Designing a nanobody against replication factor A protein 3

A phenylalanine near the target's C-terminus, just beyond a helical face rich in alanine and valine, meets both CDR1 and CDR2 of the starting nanobody. The target is replication factor A protein 3 from Pezizomycotina. All structures and binding outcomes here are computed, and none comes from an assay.

Target sequence: MADQTPRINAPLLEQFTHQTVRILGKVTQLRGEQATIDASGNINLHLNRDSHLTLNNAVEVIGKVNQDLSVRVLSSTDFGSNIDFTAADAVVDVTHRYKEIFYGED

Starting nanobody: QVQLVESGGGSVQAGGSLRLSCAASGQTENIAFMGWFRQAPGKEREGVAALDLIFLDTYYADSVKGRFTVSLDNAKNTVYLQMNSLKPEDTALYYCAAWRYTQSGYNRSSGTIYWGQGTQVTVSA

Modelled complex:
């Protein structure tokens, strides 16, 4: 996976429609092939059959942002229950504040 | 306060290698990123390589991908930049930078960027 896939949170979803992104969030709801994560706001996920999310754990998803700001999950990684979300938000904030440096002009 | 001390700069011929080091000291808790920027005469400062200290993601400018590698020694709060296959276009003053965040309410962050004094890299044809 390219290490230039932008890391975002809920406030940035609108800017990334139709793009593939990385999101770290806490799983707050699981229902069938749908889930909700909290990543400085609620994000609705459309899971695939290989997705294995755990309620109340942190998960990193790589997925495509839909027009309605839900995210179609391409892959997921369980990060467990001991994640500092303030630090995660800091990474998102810095990389987008200086995106011309971190992500280039594309 | 965070103090950043660069070392490893110097002069080499094209095709050569150099390894830069940046040691962080002081209030190093909550550093989210460390990285390298450079500025050539008459040009704006540009990002070269960075590493986030939370997810360990690496970032490289297109002009250095495949030639430069950023790495971290956690035990020493030190970030390295291995520069291989150097070109005259890499000649610049190289700055280490660190982004330290503070907590300001739930799920909010703010931060300060700290800069080193810079170390000169000169690549002759």
């Amino acid at each position: 996976m390219a290490d230039q896939t932008p890391r975002i949170n809920a406030p940035l979803l609108e800017q990334f429609t139709h793009q593939t992104v990385r999101i770290l969030g806490k799983v707050t709801q699981l229902r069938g092939e749908q889930a909700t994560i909290d990543a400085s706001g609620n994000i609705n996920l459309h899971l695939n059959r290989d997705s294995h999310l755990t309620l109340n754990n942190a998960v990193e998803v790589i997925g495509k942002v839909n027009q309605d700001l839900s995210v179609r999950v391409l892959s997921s990684t369980d990060f467990g229950s001991n994640i500092d979300f303030t630090a995660a938000d800091a990474v998102v904030d810095v990389t987008h504040r200086y995106k011309e440096i971190f992500y280039g002009e594309d | 306060q965070v103090q950043l001390v660069e070392s490893g700069g110097g002069s080499v011929q094209a095709g050569g290698s150099l390894r830069l080091s940046c040691a962080a000291s002081g209030q190093t808790e909550n550093i989210a990123f460390m990285g390298w920027f450079r500025q050539a005469p008459g040009k704006e400062r540009e990002g070269v390589a960075a590493l986030d200290l939370i997810f360990l993601d690496t970032y490289y400018a297109d002009s250095v991908k495949g030639r430069f590698t950023v790495s971290l020694d956690n035990a020493k709060n030190t970030v390295y930049l291995q520069m291989n296959s150097l070109k005259p276009e890499d000649t610049a003053l190289y700055y280490c930078a660190a982004w330290r965040y503070t907590q300001s309410g739930y799920n909010r962050s703010s931060g300060t960027i700290y800069w080193g004094q810079g170390t000169q890299v000169t690549v002759s044809a």

Numbering is sequential along each chain, without an antibody scheme. Substitutions are always in the binder, and the residues they contact belong to the target. Each round is compared with the parent, the best design so far, which changes only where stated.

Round 1. Problem: Binder Ile54 in CDR2 rests on target Ala87 and Val91. What does p.Ile54Phe do? Solution: It is expected to enhance affinity and enters the parent. The ring keeps Ala87 and exchanges Val91 for Leu24, Ile83, Asp84 and Ala88, probably covering this largely nonpolar patch more fully.

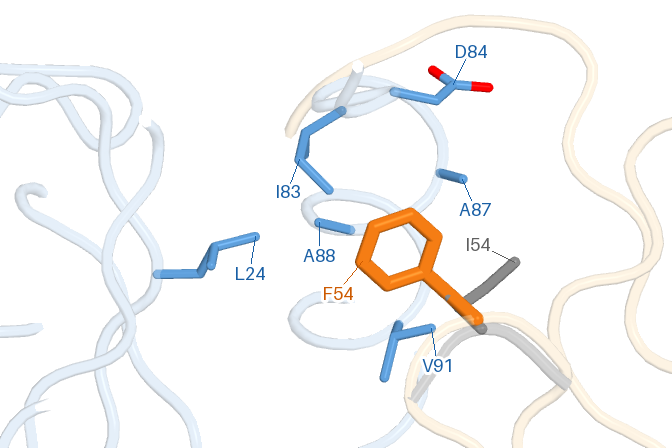
p.Ile54Phe (old side chain gray, new orange) beside target Leu24, Ile83, Ala87 and Ala88 (blue). Each close-up shows one of several predicted models, with close polar atoms joined by dashes; the text goes by what most predictions agree on, which may be fewer bonds.

Round 2. Problem: Binder Ala32 in CDR1 touches target Ala90, while Tyr59 in CDR2 meets Met1, Gln4 and Phe102. How does p.Ala32Pro + p.Tyr59Arg fare? Solution: The calculation disfavors it. Proline adds Val91 and arginine hydrogen-bonds to the Phe102 backbone, but binder Asp57 loses its salt bridge to target Arg22. Loop stiffening or the missing ring may be responsible.

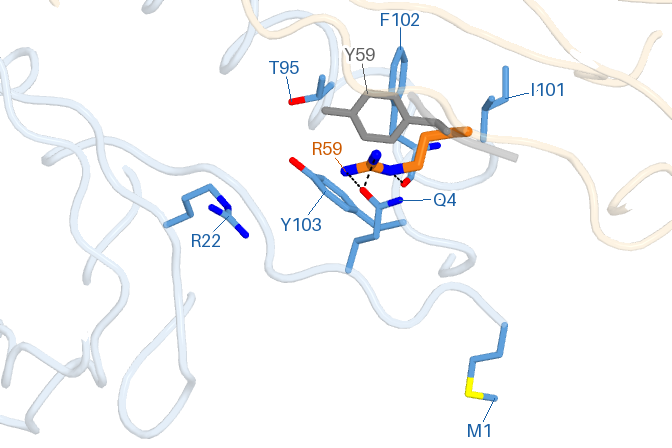
p.Tyr59Arg near target Met1, Gln4, Ile101 and Phe102.

Round 3. Problem: Binder Asp57 in CDR2 pairs with target Arg7 and Arg22. In CDR3, Tyr101 covers Thr86, Ala87 and Ala90, and Gly111 has no steady partner. What follows p.Asp57Leu + p.Tyr101Phe + p.Gly111Arg? Solution: Predicted binding is far weaker. No reliable complex emerges, perhaps because leucine cannot pair with the arginines.

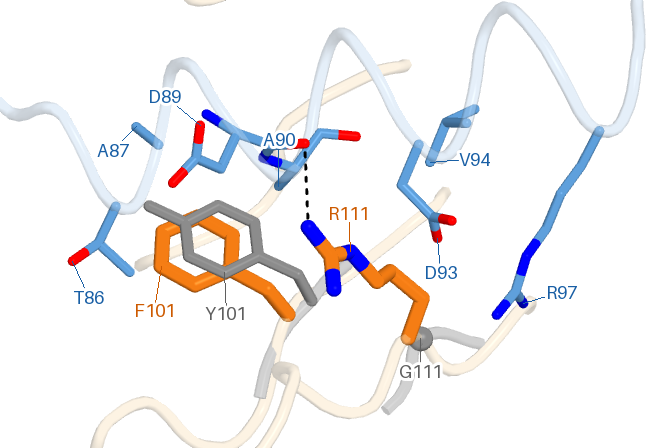
p.Tyr101Phe + p.Gly111Arg near target Thr86, Ala90 and Val94.

Round 4. Problem: Binder Asp52 in CDR2 touches target Val91, and Tyr59 meets Met1, Gln4 and Phe102. What about p.Asp52Glu + p.Tyr59Asp? Solution: The pair is expected to reduce affinity. Asp59 hydrogen-bonds to target Tyr103, but the binder shifts and its Phe33 leaves Phe102. Added charge may suit this aromatic region poorly.

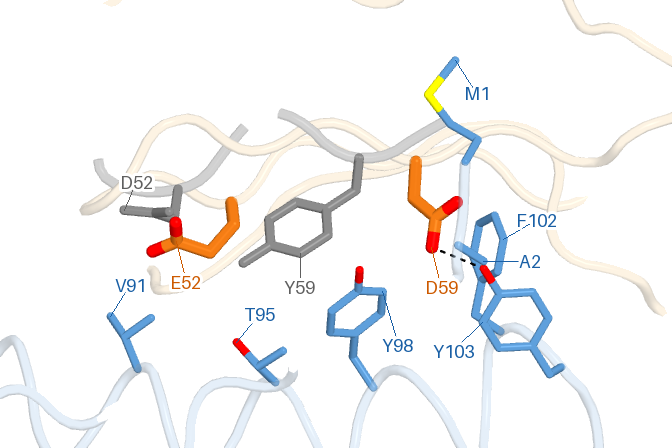
p.Asp52Glu + p.Tyr59Asp beside target Val91, Phe102 and Tyr103.

Round 5. Problem: Binder Phe54 covers the target's Leu24 patch, Asp57 its arginines and Tyr101 its helix. How does p.Phe54Leu + p.Asp57Gln + p.Tyr101Leu compare? Solution: It is strongly disfavored by the calculation. Without a trustworthy binding geometry, the lost rings and lost charge all remain suspects.

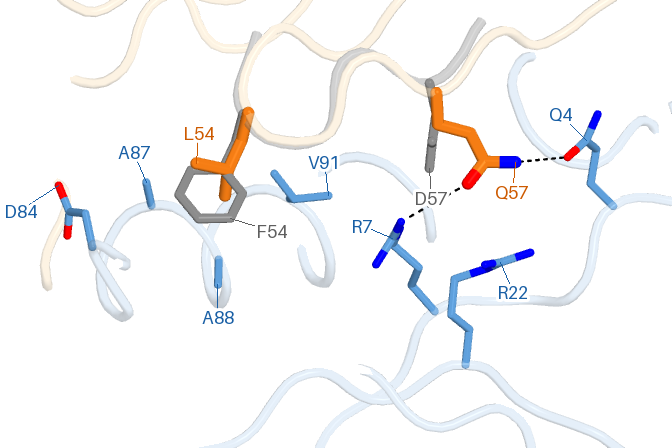
p.Phe54Leu + p.Asp57Gln near target Arg7, Arg22 and Ala87.

Round 6. Problem: Binder Phe54 occupies that same patch. In CDR3, Gly105 lacks a steady contact and the Arg108 backbone hydrogen-bonds to target Arg97. What comes of p.Phe54His + p.Gly105Tyr + p.Arg108Trp? Solution: The variant is predicted to bind much more weakly. Its placement is uncertain. Polar histidine on a nonpolar patch, or bulk in CDR3, could be the cause.

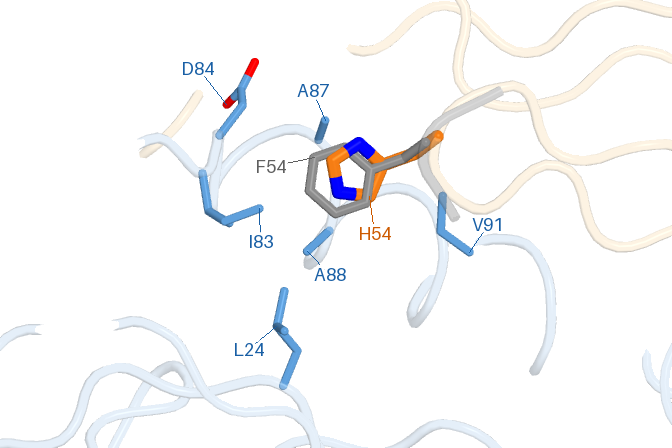
p.Phe54His beside target Leu24, Ile83 and Ala88.

Round 7. Problem: Binder Tyr106 in CDR3 grazes target Ser40. Does p.Tyr106Trp matter? Solution: Predicted affinity is about the same. Tryptophan settles against Ser40, but a small polar partner probably offers little surface to bury.

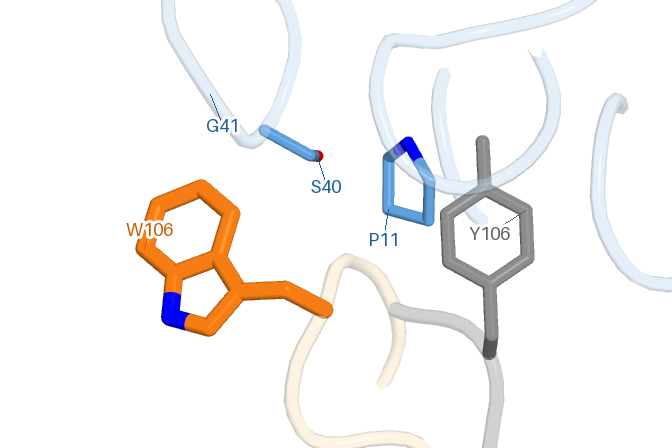
p.Tyr106Trp near target Pro11 and Ser40, with the parent overlaid on the new pose.

Round 8. Problem: Binder Phe33 in CDR1 contacts target Val91, Val94, Thr95 and Phe102, while Tyr106 skims Ser40. What does p.Phe33Tyr + p.Tyr106Asn bring? Solution: The calculation shows no clear preference. Tyr33 adds a hydrogen bond to Thr95, Asn106 has no lasting partner, and binder Arg108 pairs with target Asp89. The new polar bonds may only repay the cost of displacing water.

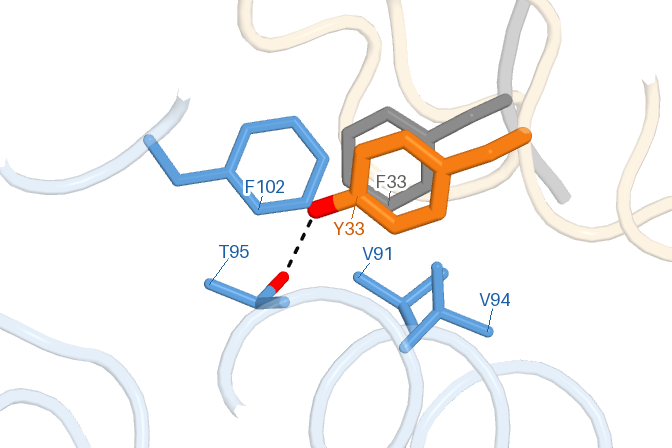
p.Phe33Tyr among target Val91, Val94, Thr95 and Phe102.

Round 9. Problem: Binder Asn107 in CDR3 brushes target Asp93. What happens with p.Asn107His? Solution: Computed binding is essentially unchanged. Histidine touches and hydrogen-bonds to target Ser40, perhaps no better than water does.

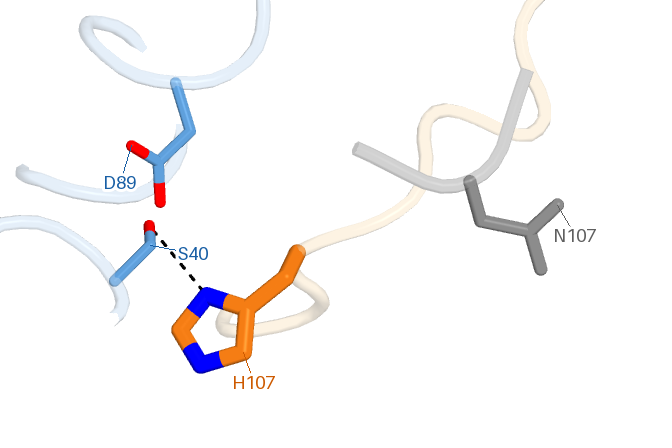
p.Asn107His near target Ser40 and Asp89, with the parent overlaid on the new pose.

Round 10. Problem: Binder Phe33 meets target Val91, Val94, Thr95 and Phe102, and Trp99 in CDR3 meets Val94 and Arg97. How does p.Phe33Ile + p.Trp99Phe fare? Solution: It is predicted to bind far more tightly and becomes the parent. Both new residues contact Val94 and Phe102, Phe99 also reaches Tyr98, and binder Tyr106 engages target Ser40. The smaller side chains may fit together better, though neither is tested alone.

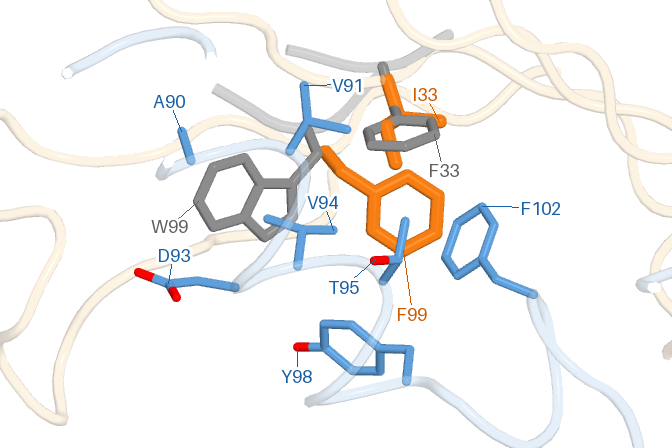
p.Phe33Ile + p.Trp99Phe around target Val94, Tyr98 and Phe102.

Round 11. Problem: Binder Asp52 touches target Val91, while Tyr106 now lies against Pro11 and hydrogen-bonds to Ser40. What follows p.Asp52Leu + p.Tyr106Thr? Solution: It is expected to reduce affinity sharply. Leucine adds Phe102, but threonine holds nothing steadily, and the binder shifts, taking its Ala32 off the helix. Either substitution could underlie the loss.

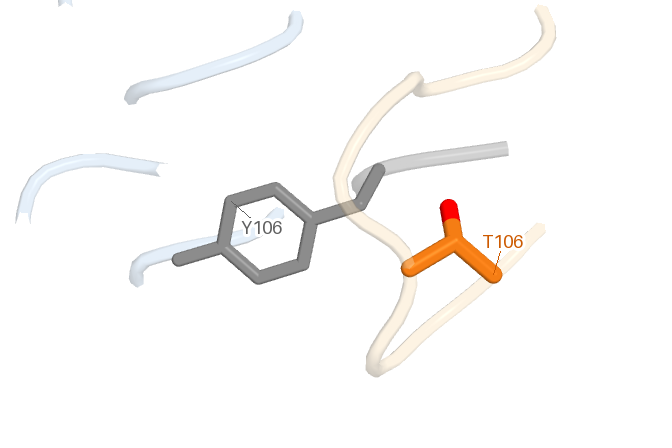
p.Tyr106Thr, with the parent overlaid on the new pose and no target residue near enough to draw.

Round 12. Problem: Binder Ile33 contacts target Val94 and Phe102, Tyr59 contacts Met1 and Phe102, and Ile113 in CDR3 contacts Tyr98. What of p.Ile33Val + p.Tyr59Ser + p.Ile113Phe? Solution: Weaker binding is predicted. Phe113 gains Val94, but the binder moves and its residues 33 and 99 lose Phe102, suggesting looser packing around that ring.

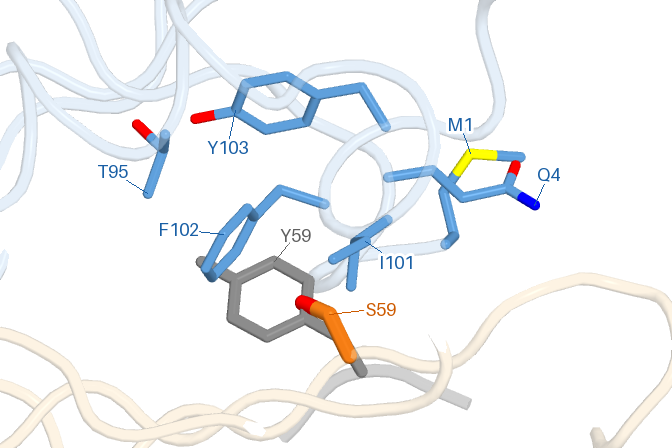
p.Tyr59Ser near target Met1, Ile101 and Phe102.

Round 13. Problem: Binder Phe54 covers the target's Leu24 patch, Asp57 pairs with Arg7, and Tyr106 meets Pro11 and Ser40. Where does p.Phe54Thr + p.Asp57Val + p.Tyr106Arg lead? Solution: The calculation strongly disfavors it. Arg106 forms salt bridges with Asp38 and Asp89, but Thr54 keeps only Ala87 and Val57 disengages. The CDR2 losses plausibly outweigh the gains.

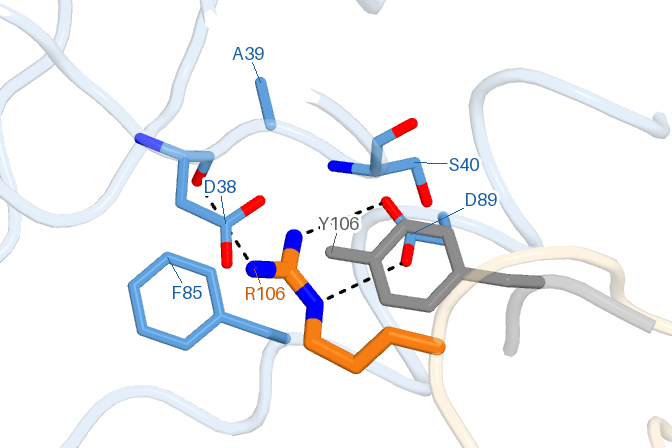
p.Tyr106Arg near target Asp38, Phe85 and Asp89, with the parent overlaid on the new pose.

Round 14. Problem: Binder Gly111 scarcely reaches target Tyr98. What does p.Gly111Val do? Solution: It is favored by the calculation and carried forward. Valine rests on Ala90 and Val94, the pose adjusts, and binder Tyr101 hydrogen-bonds to target Asp84. A compact hydrophobic group probably fills space that glycine leaves open.

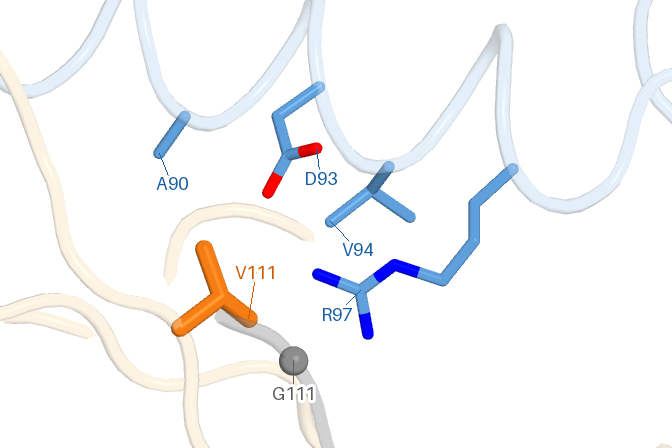
p.Gly111Val beside target Ala90, Asp93, Val94 and Arg97.

Round 15. Problem: Binder Phe55 in CDR2 contacts target Arg7, Leu24, Phe79, Ala88 and Val91. Does p.Phe55Tyr matter? Solution: Expected affinity stays about level. The ring keeps every partner except Ala88, so the hydroxyl seems merely tolerated.

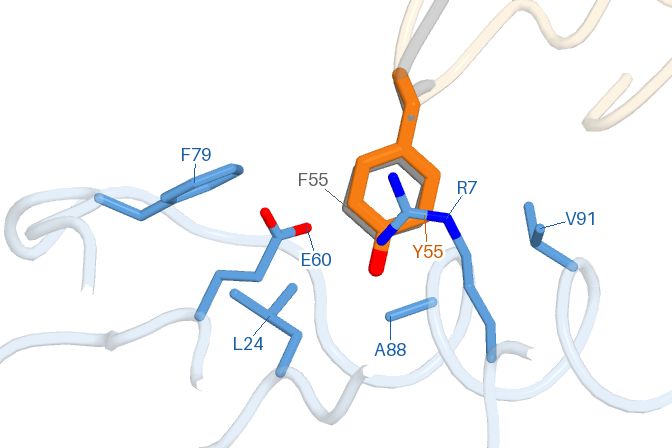
p.Phe55Tyr among target Arg7, Leu24, Phe79 and Val91.

Round 16. Problem: Binder Ala32 grazes target Ala90 and Val91, Phe55 sits as before, and Leu56 in CDR2 lacks a steady partner. How does p.Ala32Val + p.Phe55Tyr + p.Leu56Asp compare? Solution: It is predicted to bind more tightly and becomes the parent. Val32 meets Ala87 and Val91, Tyr55 hydrogen-bonds to Arg7, and Asp56 stays unengaged. Since tyrosine alone is neutral, the gain probably needs at least one of its companions.

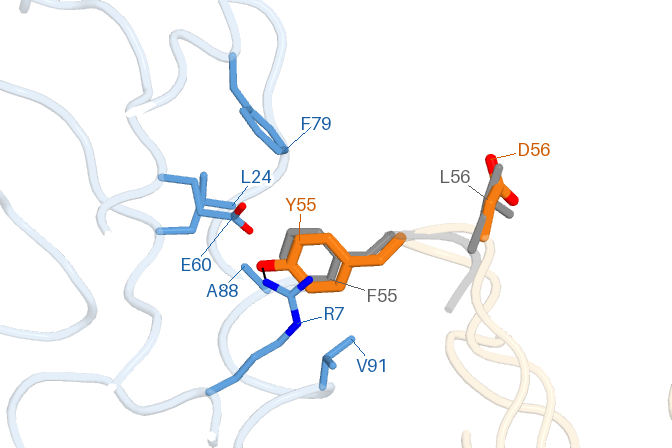
p.Phe55Tyr + p.Leu56Asp near target Arg7, Leu24 and Phe79.

Round 17. Problem: Binder Ile33 touches target Val94 and Phe102. What comes of p.Ile33Trp? Solution: It is expected to reduce affinity. Tryptophan keeps both partners, but binder Ala50 loses Phe102, which suggests crowding.

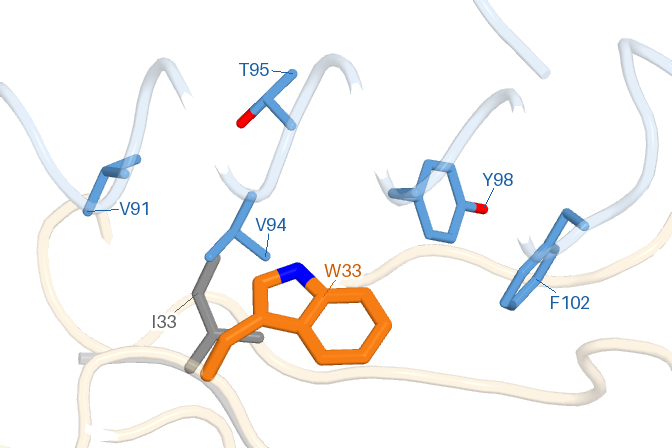
p.Ile33Trp beside target Val94, Tyr98 and Phe102.

Round 18. Problem: Binder Asp52 brushes target Val91, Tyr101 lies on the helix and bonds to Asp84, and Arg108 meets Ser40 and Asp89. What about p.Asp52Pro + p.Tyr101Phe + p.Arg108Lys? Solution: Much weaker binding is predicted. Pro52 touches Val91, Phe101 keeps its packing without the hydrogen bond, and Lys108 loses the Asp89 salt bridge. These polar losses may matter, as may strain from proline.

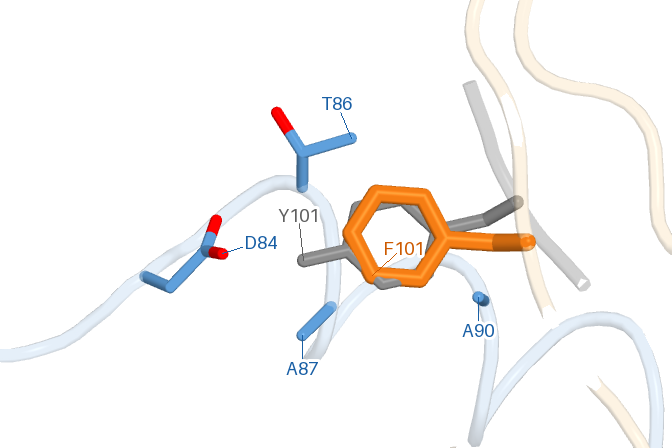
p.Tyr101Phe beside target Asp84, Thr86, Ala87 and Ala90.

Round 19. Problem: Binder Tyr55 hydrogen-bonds to target Arg7, and Tyr101 to Asp84, each amid packing contacts. What follows p.Tyr55Phe + p.Tyr101Asn? Solution: The pair is heavily disfavored by the calculation. Both bonds vanish, and Asn101 bonds to Thr86 but leaves Ala87. Because the two rings at 55 are equivalent in round 15, losing Tyr101 is the likelier cause.

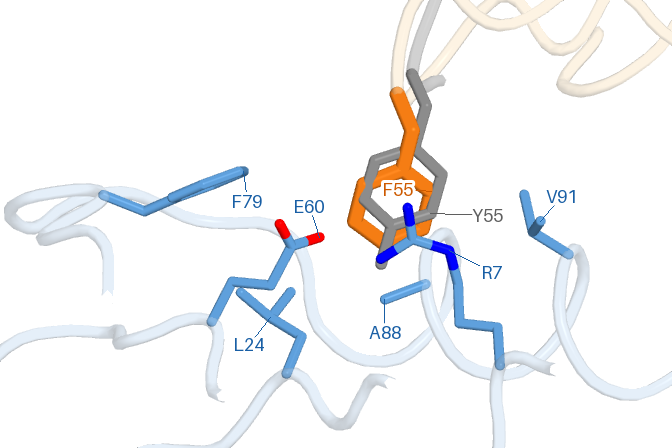
p.Tyr55Phe among target Arg7, Leu24, Phe79 and Ala88.

The best design comes from round 16 and is predicted to bind far more tightly than the start. It carries p.Ala32Val + p.Phe33Ile + p.Ile54Phe + p.Phe55Tyr + p.Leu56Asp + p.Trp99Phe + p.Gly111Val.

Final nanobody: QVQLVESGGGSVQAGGSLRLSCAASGQTENIVIMGWFRQAPGKEREGVAALDLFYDDTYYADSVKGRFTVSLDNAKNTVYLQMNSLKPEDTALYYCAAFRYTQSGYNRSSVTIYWGQGTQVTVSA

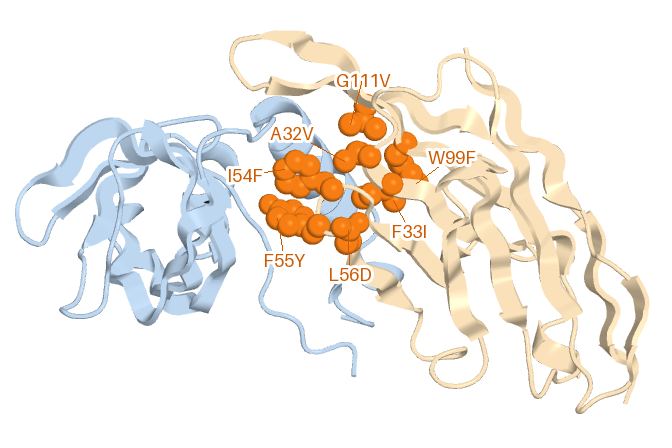
The final complex, target pale blue and binder pale orange, with side chains that differ from the start as orange spheres.

What does this target want? The predictions favor closely fitted hydrophobic cover of its helical face from Ala87 to Phe102, supplied by compact binder side chains at 32, 33 and 111 and phenylalanine at 99. They also favor aromatic rings at binder positions 54 and 55 against target Leu24, and tyrosine at 101, which both covers the helix and bonds to target Asp84. Extra contacts at the rim near target Ser40 bring little alone.

The predictions argue against tryptophan at binder position 33. Less certainly, because these substitutions come only in groups, they discourage charged or small residues at 59, losing the ring at 54, replacing binder Asp52, Asp57, Tyr101 or Arg108, and removing Tyr106 where it engages the target.